# Substitutions in a nanobody against the toxin CcdB

A phenylalanine on a β-strand of the bacterial toxin CcdB lies between a tyrosine-bearing loop and a short helix, at the site where this nanobody is modelled to sit. All structures and binding effects described here are computed predictions, and none has been measured.

Target sequence: MSQFTLYKNKDKSSAKTYPYFVNVQSDLLDNLNTRLVIPLTPIDLLDKKAPSHLCPTIHIDEGDFVMLTQQMTSVPVKILTDPVNELSTFRNEIIAAIDFLVTGI

Starting nanobody: QVQLVESGGGLVQAGGSLRLSCAASGRTFEDLVMGWFRQAPGKEREFVAAIMVRIGLTYYADSVKGRFTISRDNAKNTVYLQMNSLKPEDTAVYYCAANLRGWLLTDDEKKYDYWGQGTQVTVSS

A model of the two together, with the target as the first chain:
């Protein structure tokens, strides 16, 4: 489960609102039993547009999503069982969003 | 401070069902990760299930997956554990627990700072 792997959310209670998680944890920390992930939500479920710098829009074959960086969460590795894509092409946007969340720049 | 009050324990025959409730107060409910742990006589306390209230994400111990369902009711500040297909090995005191780090979904009991009094579940064969 490498950095920037996109996982399908298999938890039926949350999957409608948050169908995917992206792993943003460094591969150097792969011995940990948790992963730091950011949920994706379908763009059409947002009541208002989130700031694009903080919450990048992700256009992929699976659909159009917004990455909710401020909802970054730590989860057990056991829930990350269905890798469906790699978001390496969005690396710069993802890293910039995380930097903005943490540092404000 | 978070106060947790469990209810719904009791005696049930194998194959039966029970629903446990845990009402939380003293903090914004959406800021919590809430979990259920259980302790059988002579055994260490073990993780059962958890829910990250903010996004509704759930996580289960392998021994209960498919039989137990954790859920939330934000209007009542309450988490439920629906236990189906109960087995004698599910007999234990069940504890509700809360973790103030609403971003940390975990099965590690040391991460849970607030605990209820426990409710007894007994499954007869």
């Amino acid at each position: 489960m490498s950095q920037f792997t996109l996982y399908k959310n298999k938890d039926k209670s949350s999957a409608k609102t948050y169908p995917y998680f992206v792993n943003v944890q460094s591969d150097l920390l792969d011995n940990l039993n948790t992963r730091l992930v950011i949920p994706l939500t379908p763009i059409d479920l947002l009541d208002k547009k989130a700031p694009s710098h903080l919450c990048p829009t992700i256009h992929i074959d699976e659909g159009d999503f917004v990455m909710l960086t401020q909802q970054m969460t730590s989860v057990p590795v056991k829930i990350l069982t269905d890798p469906v894509n790699e978001l390496s092409t969005f690396r710069n946007e993802i890293i910039a969003a995380i930097d903005f969340l943490v540092t404000g720049i | 401070q978070v106060q947790l009050v469990e209810s719904g324990g009791g005696l049930v025959q194998a194959g039966g069902s029970l629903r446990l409730s845990c009402a939380a107060s003293g903090r914004t409910f959406e800021d919590l990760v809430m979990g259920w742990f259980r302790q059988a006589p002579g055994k260490e306390r073990e993780f059962v299930a958890a829910i990250m209230v903010r996004i509704g994400l759930t996580y289960y111990a392998d021994s209960v997956k498919g039989r137990f369902t954790i859920s939330r009711d934000n209007a009542k500040n309450t988490v439920y554990l629906q236990m189906n297909s109960l087995k004698p090995e599910d007999t234990a005191v069940y504890y509700c627990a809360a973790n103030l780090r609403g971003w940390l979904l975990t099965d590690d009991e040391k991460k849970y700072d607030y605990w209820g009094q426990g409710t007894q579940v007994t499954v007869s064969s």

Residues are numbered sequentially along each chain, without an antibody numbering scheme. At the start, the nanobody's CDR2 loop covers CcdB's Tyr18, Phe21 and Ile79, while its CDR3 loop pairs backbone to backbone with CcdB's Ser74. Every substitution is in the nanobody, and each step modifies, and is compared with, the incumbent, meaning the best design so far.

Step 1. The first variant is p.Ile55Tyr/p.Asn99Ser/p.Leu100Gly. Ile55, in CDR2, rests against the target's Tyr18 and Phe21, while Asn99 and Leu100, in CDR3, make no lasting contact. By the model, the variant is more likely to bind, and it becomes the incumbent. Tyr55 additionally reaches the target's Pro39 and Thr73 and hydrogen-bonds to Gln71, and its backbone bonds to Asn9 and Ser14. The nanobody's framework Arg72 gains a salt bridge to CcdB's Asp11 and a bond to Ser13, as nanobody residues 56 to 58 let go of that loop. The larger ring may fill the site better, but the three substitutions share the credit.

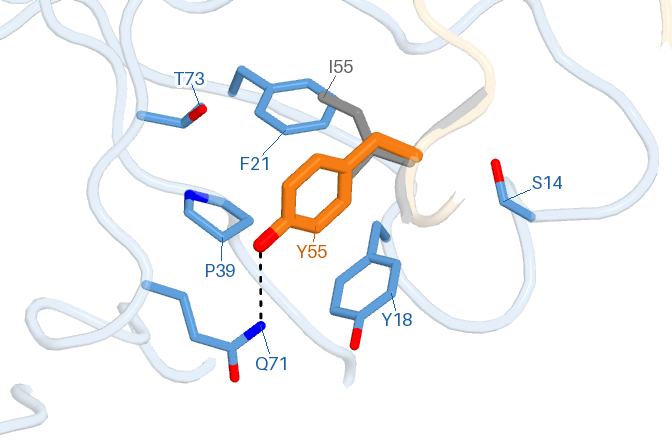
The p.Ile55Tyr site near CcdB's Tyr18, Phe21 and Gln71, with the old binder laid onto the new pose, the old side chain gray, the new one orange and target residues blue. These views use one predicted model apiece and draw its polar contacts as dashes; only those that persist from model to model count as bonds in the text.

Step 2. In p.Met52Ile/p.Tyr55Asn, Met52 of CDR2 starts out against the target's Thr73, and Tyr55 has the contacts just described. The model finds this pair far less likely to bind. It cannot place the variant reliably, so there are no new contacts to read. Losing the ring or introducing a branched side chain at 52 could each be responsible.

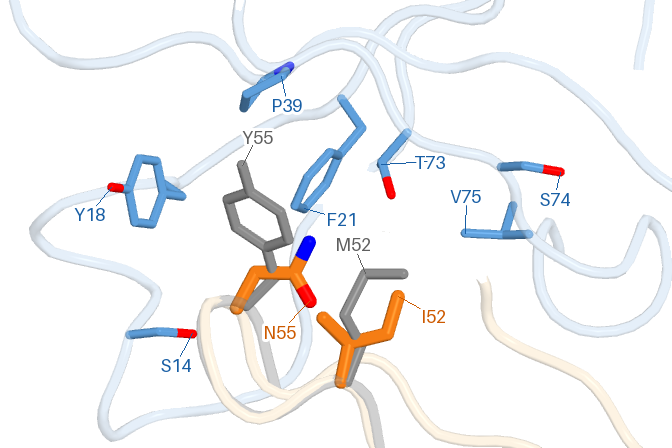
The p.Met52Ile/p.Tyr55Asn variant laid onto the earlier pose, near CcdB's Tyr18, Phe21 and Thr73.

Step 3. Alone, p.Tyr55Ile reverts the tyrosine that spans the target's Tyr18, Phe21, Pro39 and Gln71. The variant is about as likely to bind, by the model, and the incumbent stays. Ile55 touches only Tyr18 and Phe21. Nanobody residues 56 to 58 regain their hold on CcdB's Asp11 and Ser13, while framework Asp62 and Arg72 lose their salt bridges. The two arrangements seem comparable here, so tyrosine alone does not account for step 1.

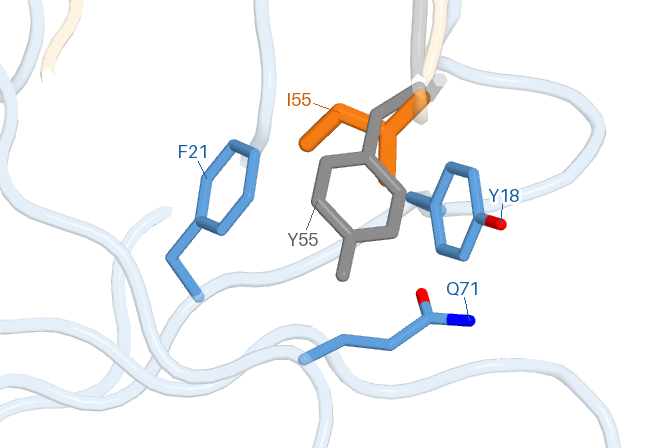
The p.Tyr55Ile site beside CcdB's Tyr18, Phe21 and Gln71, with the old binder laid onto the new pose.

Step 4. Next, p.Trp103Leu replaces a CDR3 residue that lies against the target's Thr73 and bonds through its backbone to Thr73 and Ser74. By the model, binding becomes less likely. Leu103 keeps the backbone bonds but loses the packing, and the nanobody's Leu105 leaves CcdB's Val75, although Tyr55 gains a bond to the Gln71 backbone. Leucine may seat this stretch of CDR3 less well.

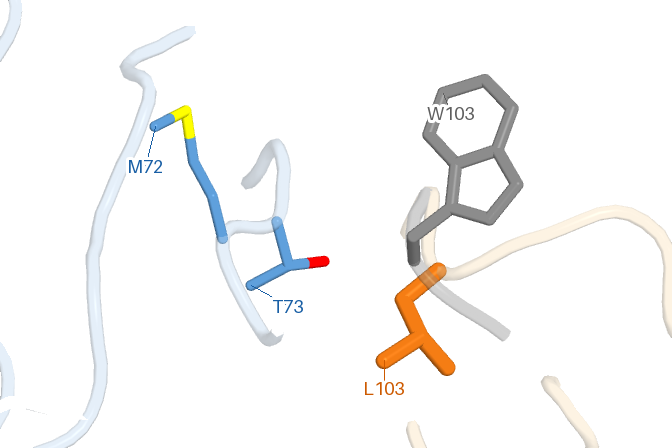
The p.Trp103Leu site with CcdB's Met72 and Thr73.

Step 5. With p.Trp103Tyr, the same tryptophan beside the target's Thr73 and Ser74 gives way to a smaller aromatic. The modelled likelihood of binding is essentially unchanged, and tryptophan stays. Tyr103 reproduces its contacts, suggesting that nothing here requires the indole ring.

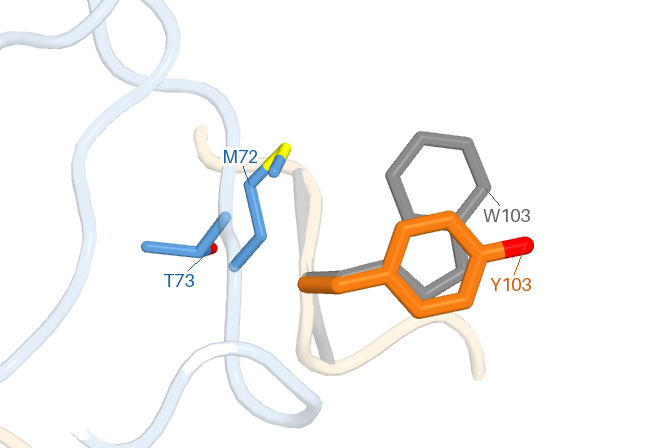
The p.Trp103Tyr site with CcdB's Met72 and Thr73.

Step 6. The pair p.Tyr55Gly/p.Gly56Tyr moves the ring one position along CDR2. Tyr55 occupies the target's Tyr18 and Phe21 patch, whereas Gly56 only grazes Asp11 and Ser14. The model rates the result far less likely to bind. No dependable pose emerges. Plausibly the patch is left empty, or the loop needs glycine's backbone freedom at 56.

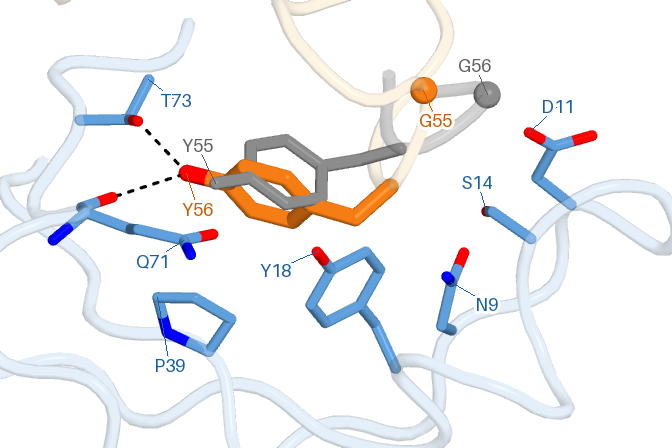
The p.Tyr55Gly/p.Gly56Tyr sites among CcdB's Asp11, Ser14, Tyr18 and Gln71.

Step 7. In p.Tyr59Phe/p.Leu104Ile, Tyr59 of CDR2 lies across the target's Pro76, Lys78 and Ile79, and Leu104 of CDR3 brushes Thr73 and Ser74. This variant is more likely to bind, by the model, and takes over as incumbent. Both new residues keep their predecessors' contacts, which leaves the gain unexplained. Dropping a hydroxyl may suit the largely nonpolar surface, but neither substitution is isolated.

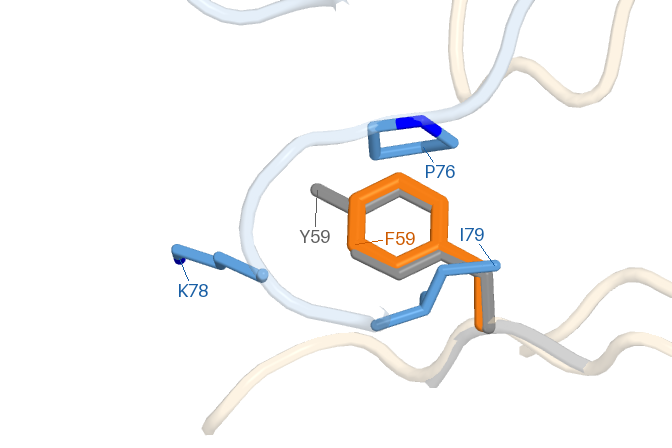
The p.Tyr59Phe site against CcdB's Pro76, Lys78 and Ile79.

Step 8. Then comes p.Phe59Met/p.Leu105Trp. Phe59 covers the target's Pro76, Lys78 and Ile79, while Leu105 in CDR3 sits on Val75 and Pro76 and pairs with the Ser74 backbone. Binding is far less likely, by the model, and the pose is uncertain. Tryptophan may be too bulky for leucine's place, and flexible methionine may be a poor replacement for a flat ring.

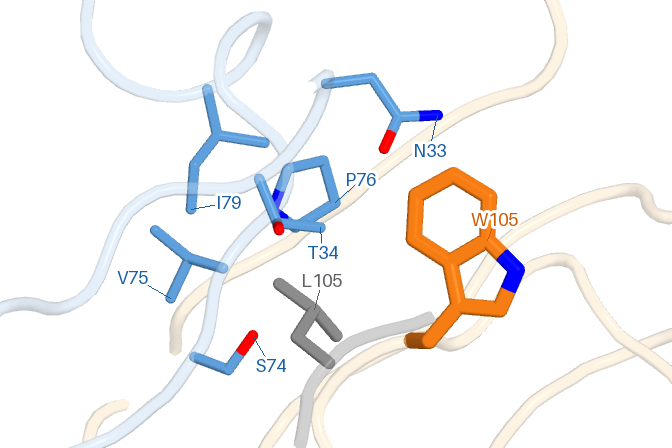
The p.Leu105Trp site near CcdB's Ser74, Val75 and Pro76, with the variant laid onto the earlier pose.

Step 9. The substitution p.Trp103Asn puts a small polar residue where tryptophan meets the target's Thr73 and Ser74. The model judges it more likely to bind, making it the incumbent. Asn103 retains only the backbone pairing with Ser74, so the contacts do not explain the gain. Lost Thr73 packing is therefore an inadequate account of step 4. Asparagine may favor a loop shape that leucine does not, though the backgrounds also differ.

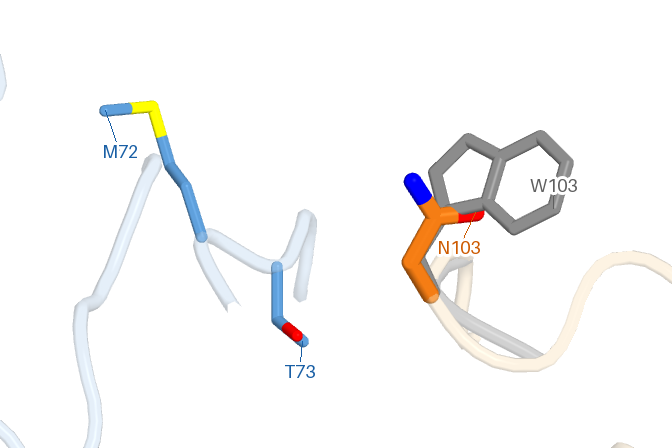
The p.Trp103Asn site with CcdB's Met72 and Thr73.

Step 10. With p.Tyr55Leu, an aliphatic side chain replaces the ring that touches the target's Tyr18, Phe21 and Pro39 and bonds to Gln71. By the model, this is far less likely to bind. Leu55 keeps the backbone bonds and meets Tyr18, Pro39 and Thr73, but misses Phe21 and Gln71. Those contacts seem to matter in this incumbent, although isoleucine managed without Gln71 in step 3.

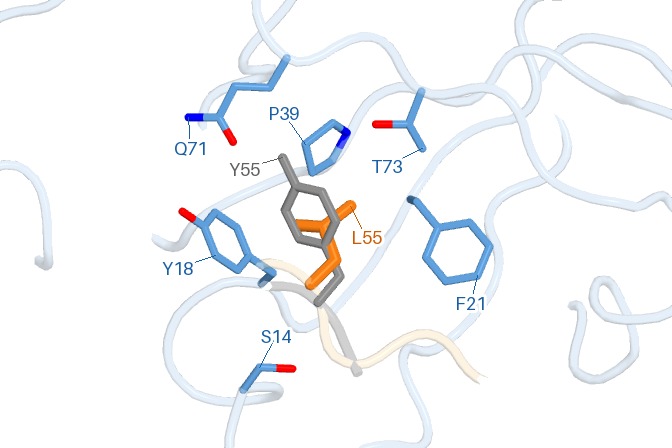
The p.Tyr55Leu site among CcdB's Tyr18, Phe21, Pro39 and Gln71.

Step 11. In p.Tyr55Leu/p.Phe59Tyr, that same replacement accompanies a restored hydroxyl on the ring over the target's Pro76, Lys78 and Ile79. The variant is again far less likely to bind, by the model. Tyr59 keeps those contacts and Asn103 picks up CcdB's Thr73, but Leu55 lacks Phe21, Gln71 and now Asn9. Given step 10, the leucine is probably enough to explain the drop.

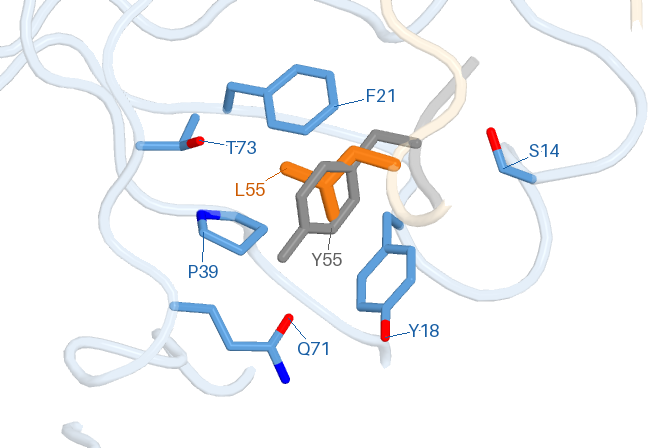
The p.Tyr55Leu site of this double variant, with CcdB's Ser14, Tyr18, Phe21 and Gln71.

Step 12. Two leucines change in p.Leu57Ile/p.Leu105Ala. Leu57 of CDR2 bridges the target's Phe21 and Ile79, and Leu105 covers Val75 and Pro76. The model makes binding far less likely and settles on no trustworthy pose. Alanine removes nonpolar surface, and isoleucine branches closer to the backbone. Either could spoil a close fit.

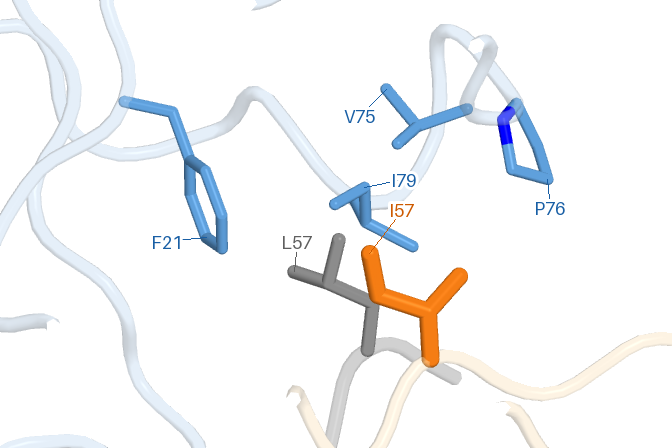
The p.Leu57Ile site near CcdB's Phe21, Val75, Pro76 and Ile79.

Step 13. The triple p.Tyr55Phe/p.Phe59Ile/p.Leu105Asn alters the residues facing the target's Tyr18 and Gln71, its Lys78 and Ile79, and its Val75 and Pro76, respectively. It is far less likely to bind, by the model, and has no reliable placement. A hydroxyl, a ring and a nonpolar contact are removed together, so this says little about phenylalanine at 55 by itself.

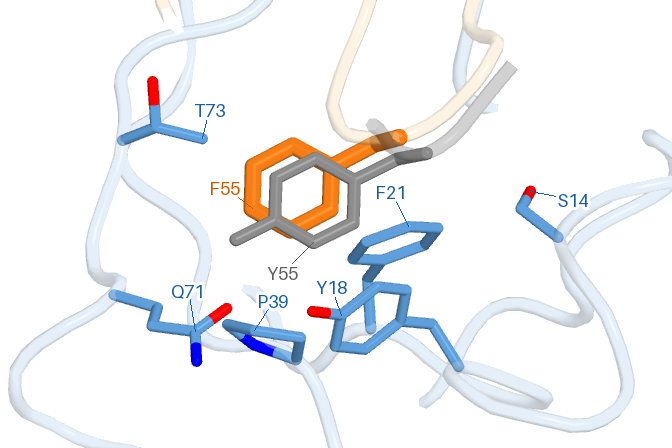
The p.Tyr55Phe site among CcdB's Tyr18, Phe21, Pro39 and Gln71.

Step 14. On its own, p.Leu105Glu introduces a charge where leucine rests on the target's Val75 and Pro76. By the model, binding becomes far less likely, with no credible pose. Burying a carboxylate against nonpolar side chains is costly, which is the likely reason. The tryptophan, alanine and asparagine variants also fit a need for a medium-sized hydrophobic residue, though each carried other substitutions.

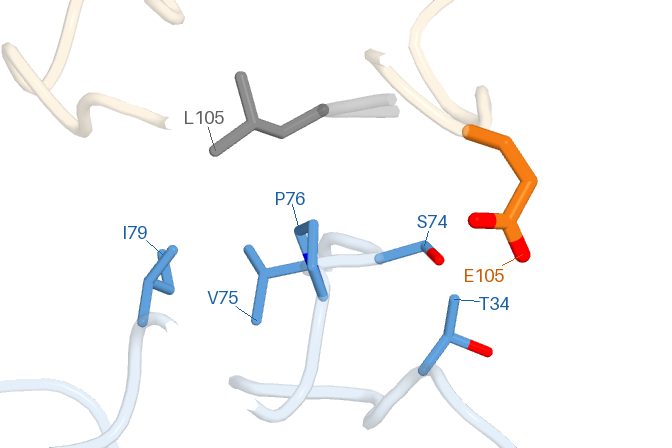
The p.Leu105Glu variant laid onto the earlier pose, beside CcdB's Ser74, Val75 and Pro76.

Step 15. Now p.Tyr55Ile returns, in an incumbent carrying Phe59, Asn103 and Ile104, whose tyrosine touches the target's Tyr18, Phe21, Pro39 and Gln71. The model finds it far less likely to bind. Ile55 keeps the backbone bonds to Asn9 and Ser14, but its side chain meets only Tyr18. Unlike in step 3, Phe21 is lost and no compensating contacts appear. The cost of a substitution apparently depends on the surrounding sequence.

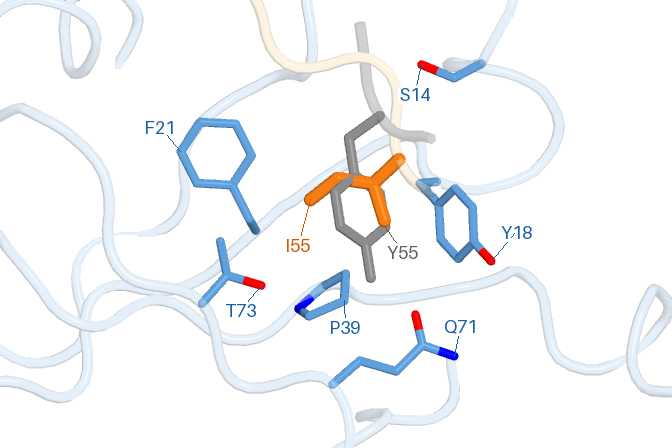
The p.Tyr55Ile site among CcdB's Ser14, Tyr18, Phe21 and Gln71.

Step 16. In p.Tyr55Asn/p.Thr58Pro, the tyrosine on the target's Tyr18 and Phe21 changes along with Thr58, a CDR2 residue that skims Ile79. This pair is far less likely to bind, by the model, and its position is unresolved. Asparagine probably covers too little of the patch, and proline may distort the backbone. Their effects cannot be separated.

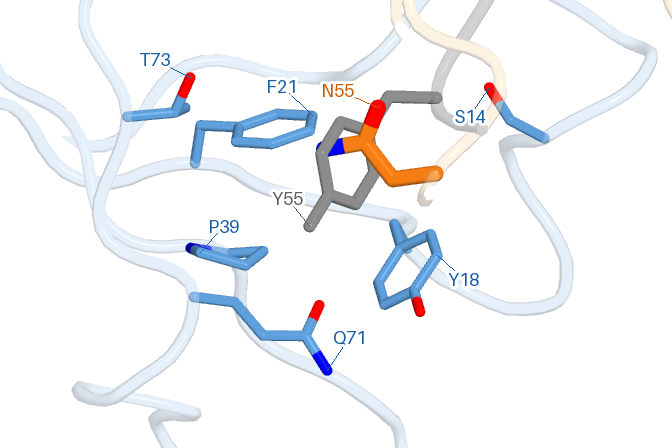
The p.Tyr55Asn site near CcdB's Tyr18, Phe21, Pro39 and Gln71.

Step 17. With p.Phe59His, a smaller, polar ring replaces the one over the target's Pro76, Lys78 and Ile79. Binding is less likely, by the model. His59 touches the same residues, so the difference may lie in chemistry: proline, isoleucine and the hydrocarbon stem of lysine offer a surface better suited to a nonpolar ring.

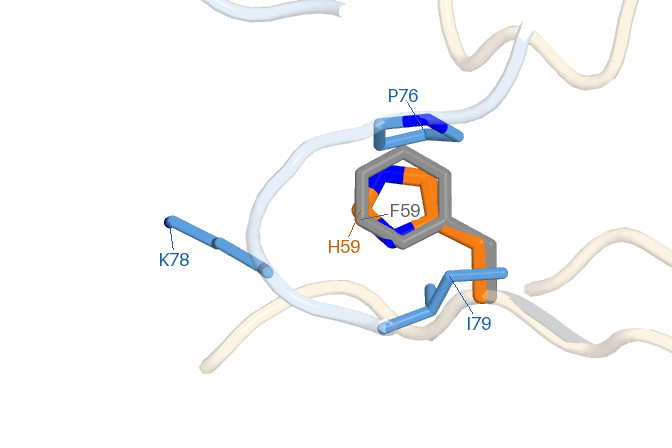
The p.Phe59His site against CcdB's Pro76, Lys78 and Ile79.

Step 18. The substitution p.Arg54Ala shortens a CDR2 residue in only glancing contact with the target's Ser14, Tyr18 and Gln71. By the model, the variant is far less likely to bind. Ala54 no longer reaches Gln71, the nanobody's Leu105 loses CcdB's Val75, and Asn103 gains Thr73. Such small shifts hardly explain the drop. Arginine may support the loop's shape or contribute through its charge.

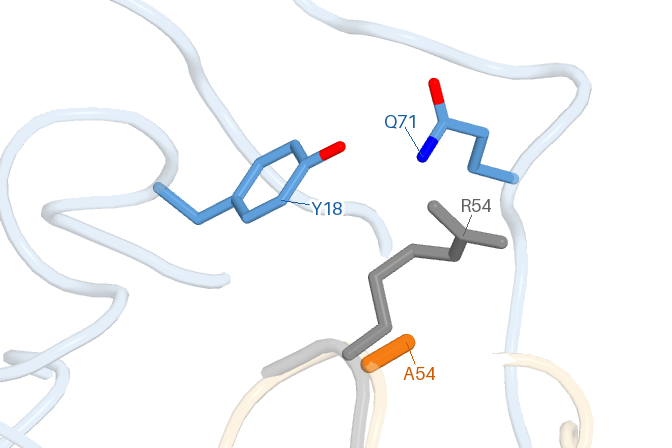
The p.Arg54Ala site with CcdB's Tyr18 and Gln71.

The best design overall is the incumbent from step 9, carrying p.Ile55Tyr/p.Tyr59Phe/p.Asn99Ser/p.Leu100Gly/p.Trp103Asn/p.Leu104Ile. By the model, it is far more likely to bind than the starting nanobody, although its predicted interface is only moderately confident.

Final nanobody: QVQLVESGGGLVQAGGSLRLSCAASGRTFEDLVMGWFRQAPGKEREFVAAIMVRYGLTFYADSVKGRFTISRDNAKNTVYLQMNSLKPEDTAVYYCAASGRGNILTDDEKKYDYWGQGTQVTVSS

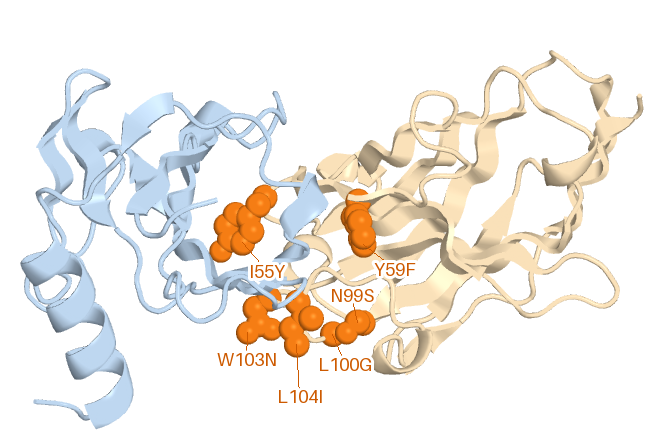
The whole final complex, with CcdB pale blue, the nanobody pale orange and side chains that differ from the start as orange spheres.

The predictions favor a binder that covers CcdB's nonpolar patches with closely fitted side chains. In the final background, nanobody position 55 wants tyrosine, whose ring spans the target's Tyr18, Phe21 and Pro39 and whose hydroxyl can bond to Gln71. Position 59 favors a nonpolar ring over the target's Pro76, Lys78 and Ile79, and position 105 favors leucine on Val75 and Pro76. The nanobody's Met52 and Leu57 complete the packing, though neither is varied alone.

Polar contacts border this core. The backbones of nanobody residues 103 and 105 pair with CcdB's Ser74, and asparagine serves at 103 without a large side chain. Framework Asp62 and Arg72 form salt bridges with the target's Lys78 and Asp11, respectively. The predictions argue against aliphatic replacements at 55 in this background, histidine at 59, leucine at 103, a negative charge at 105, and trimming Arg54 to alanine, however slight its contacts look.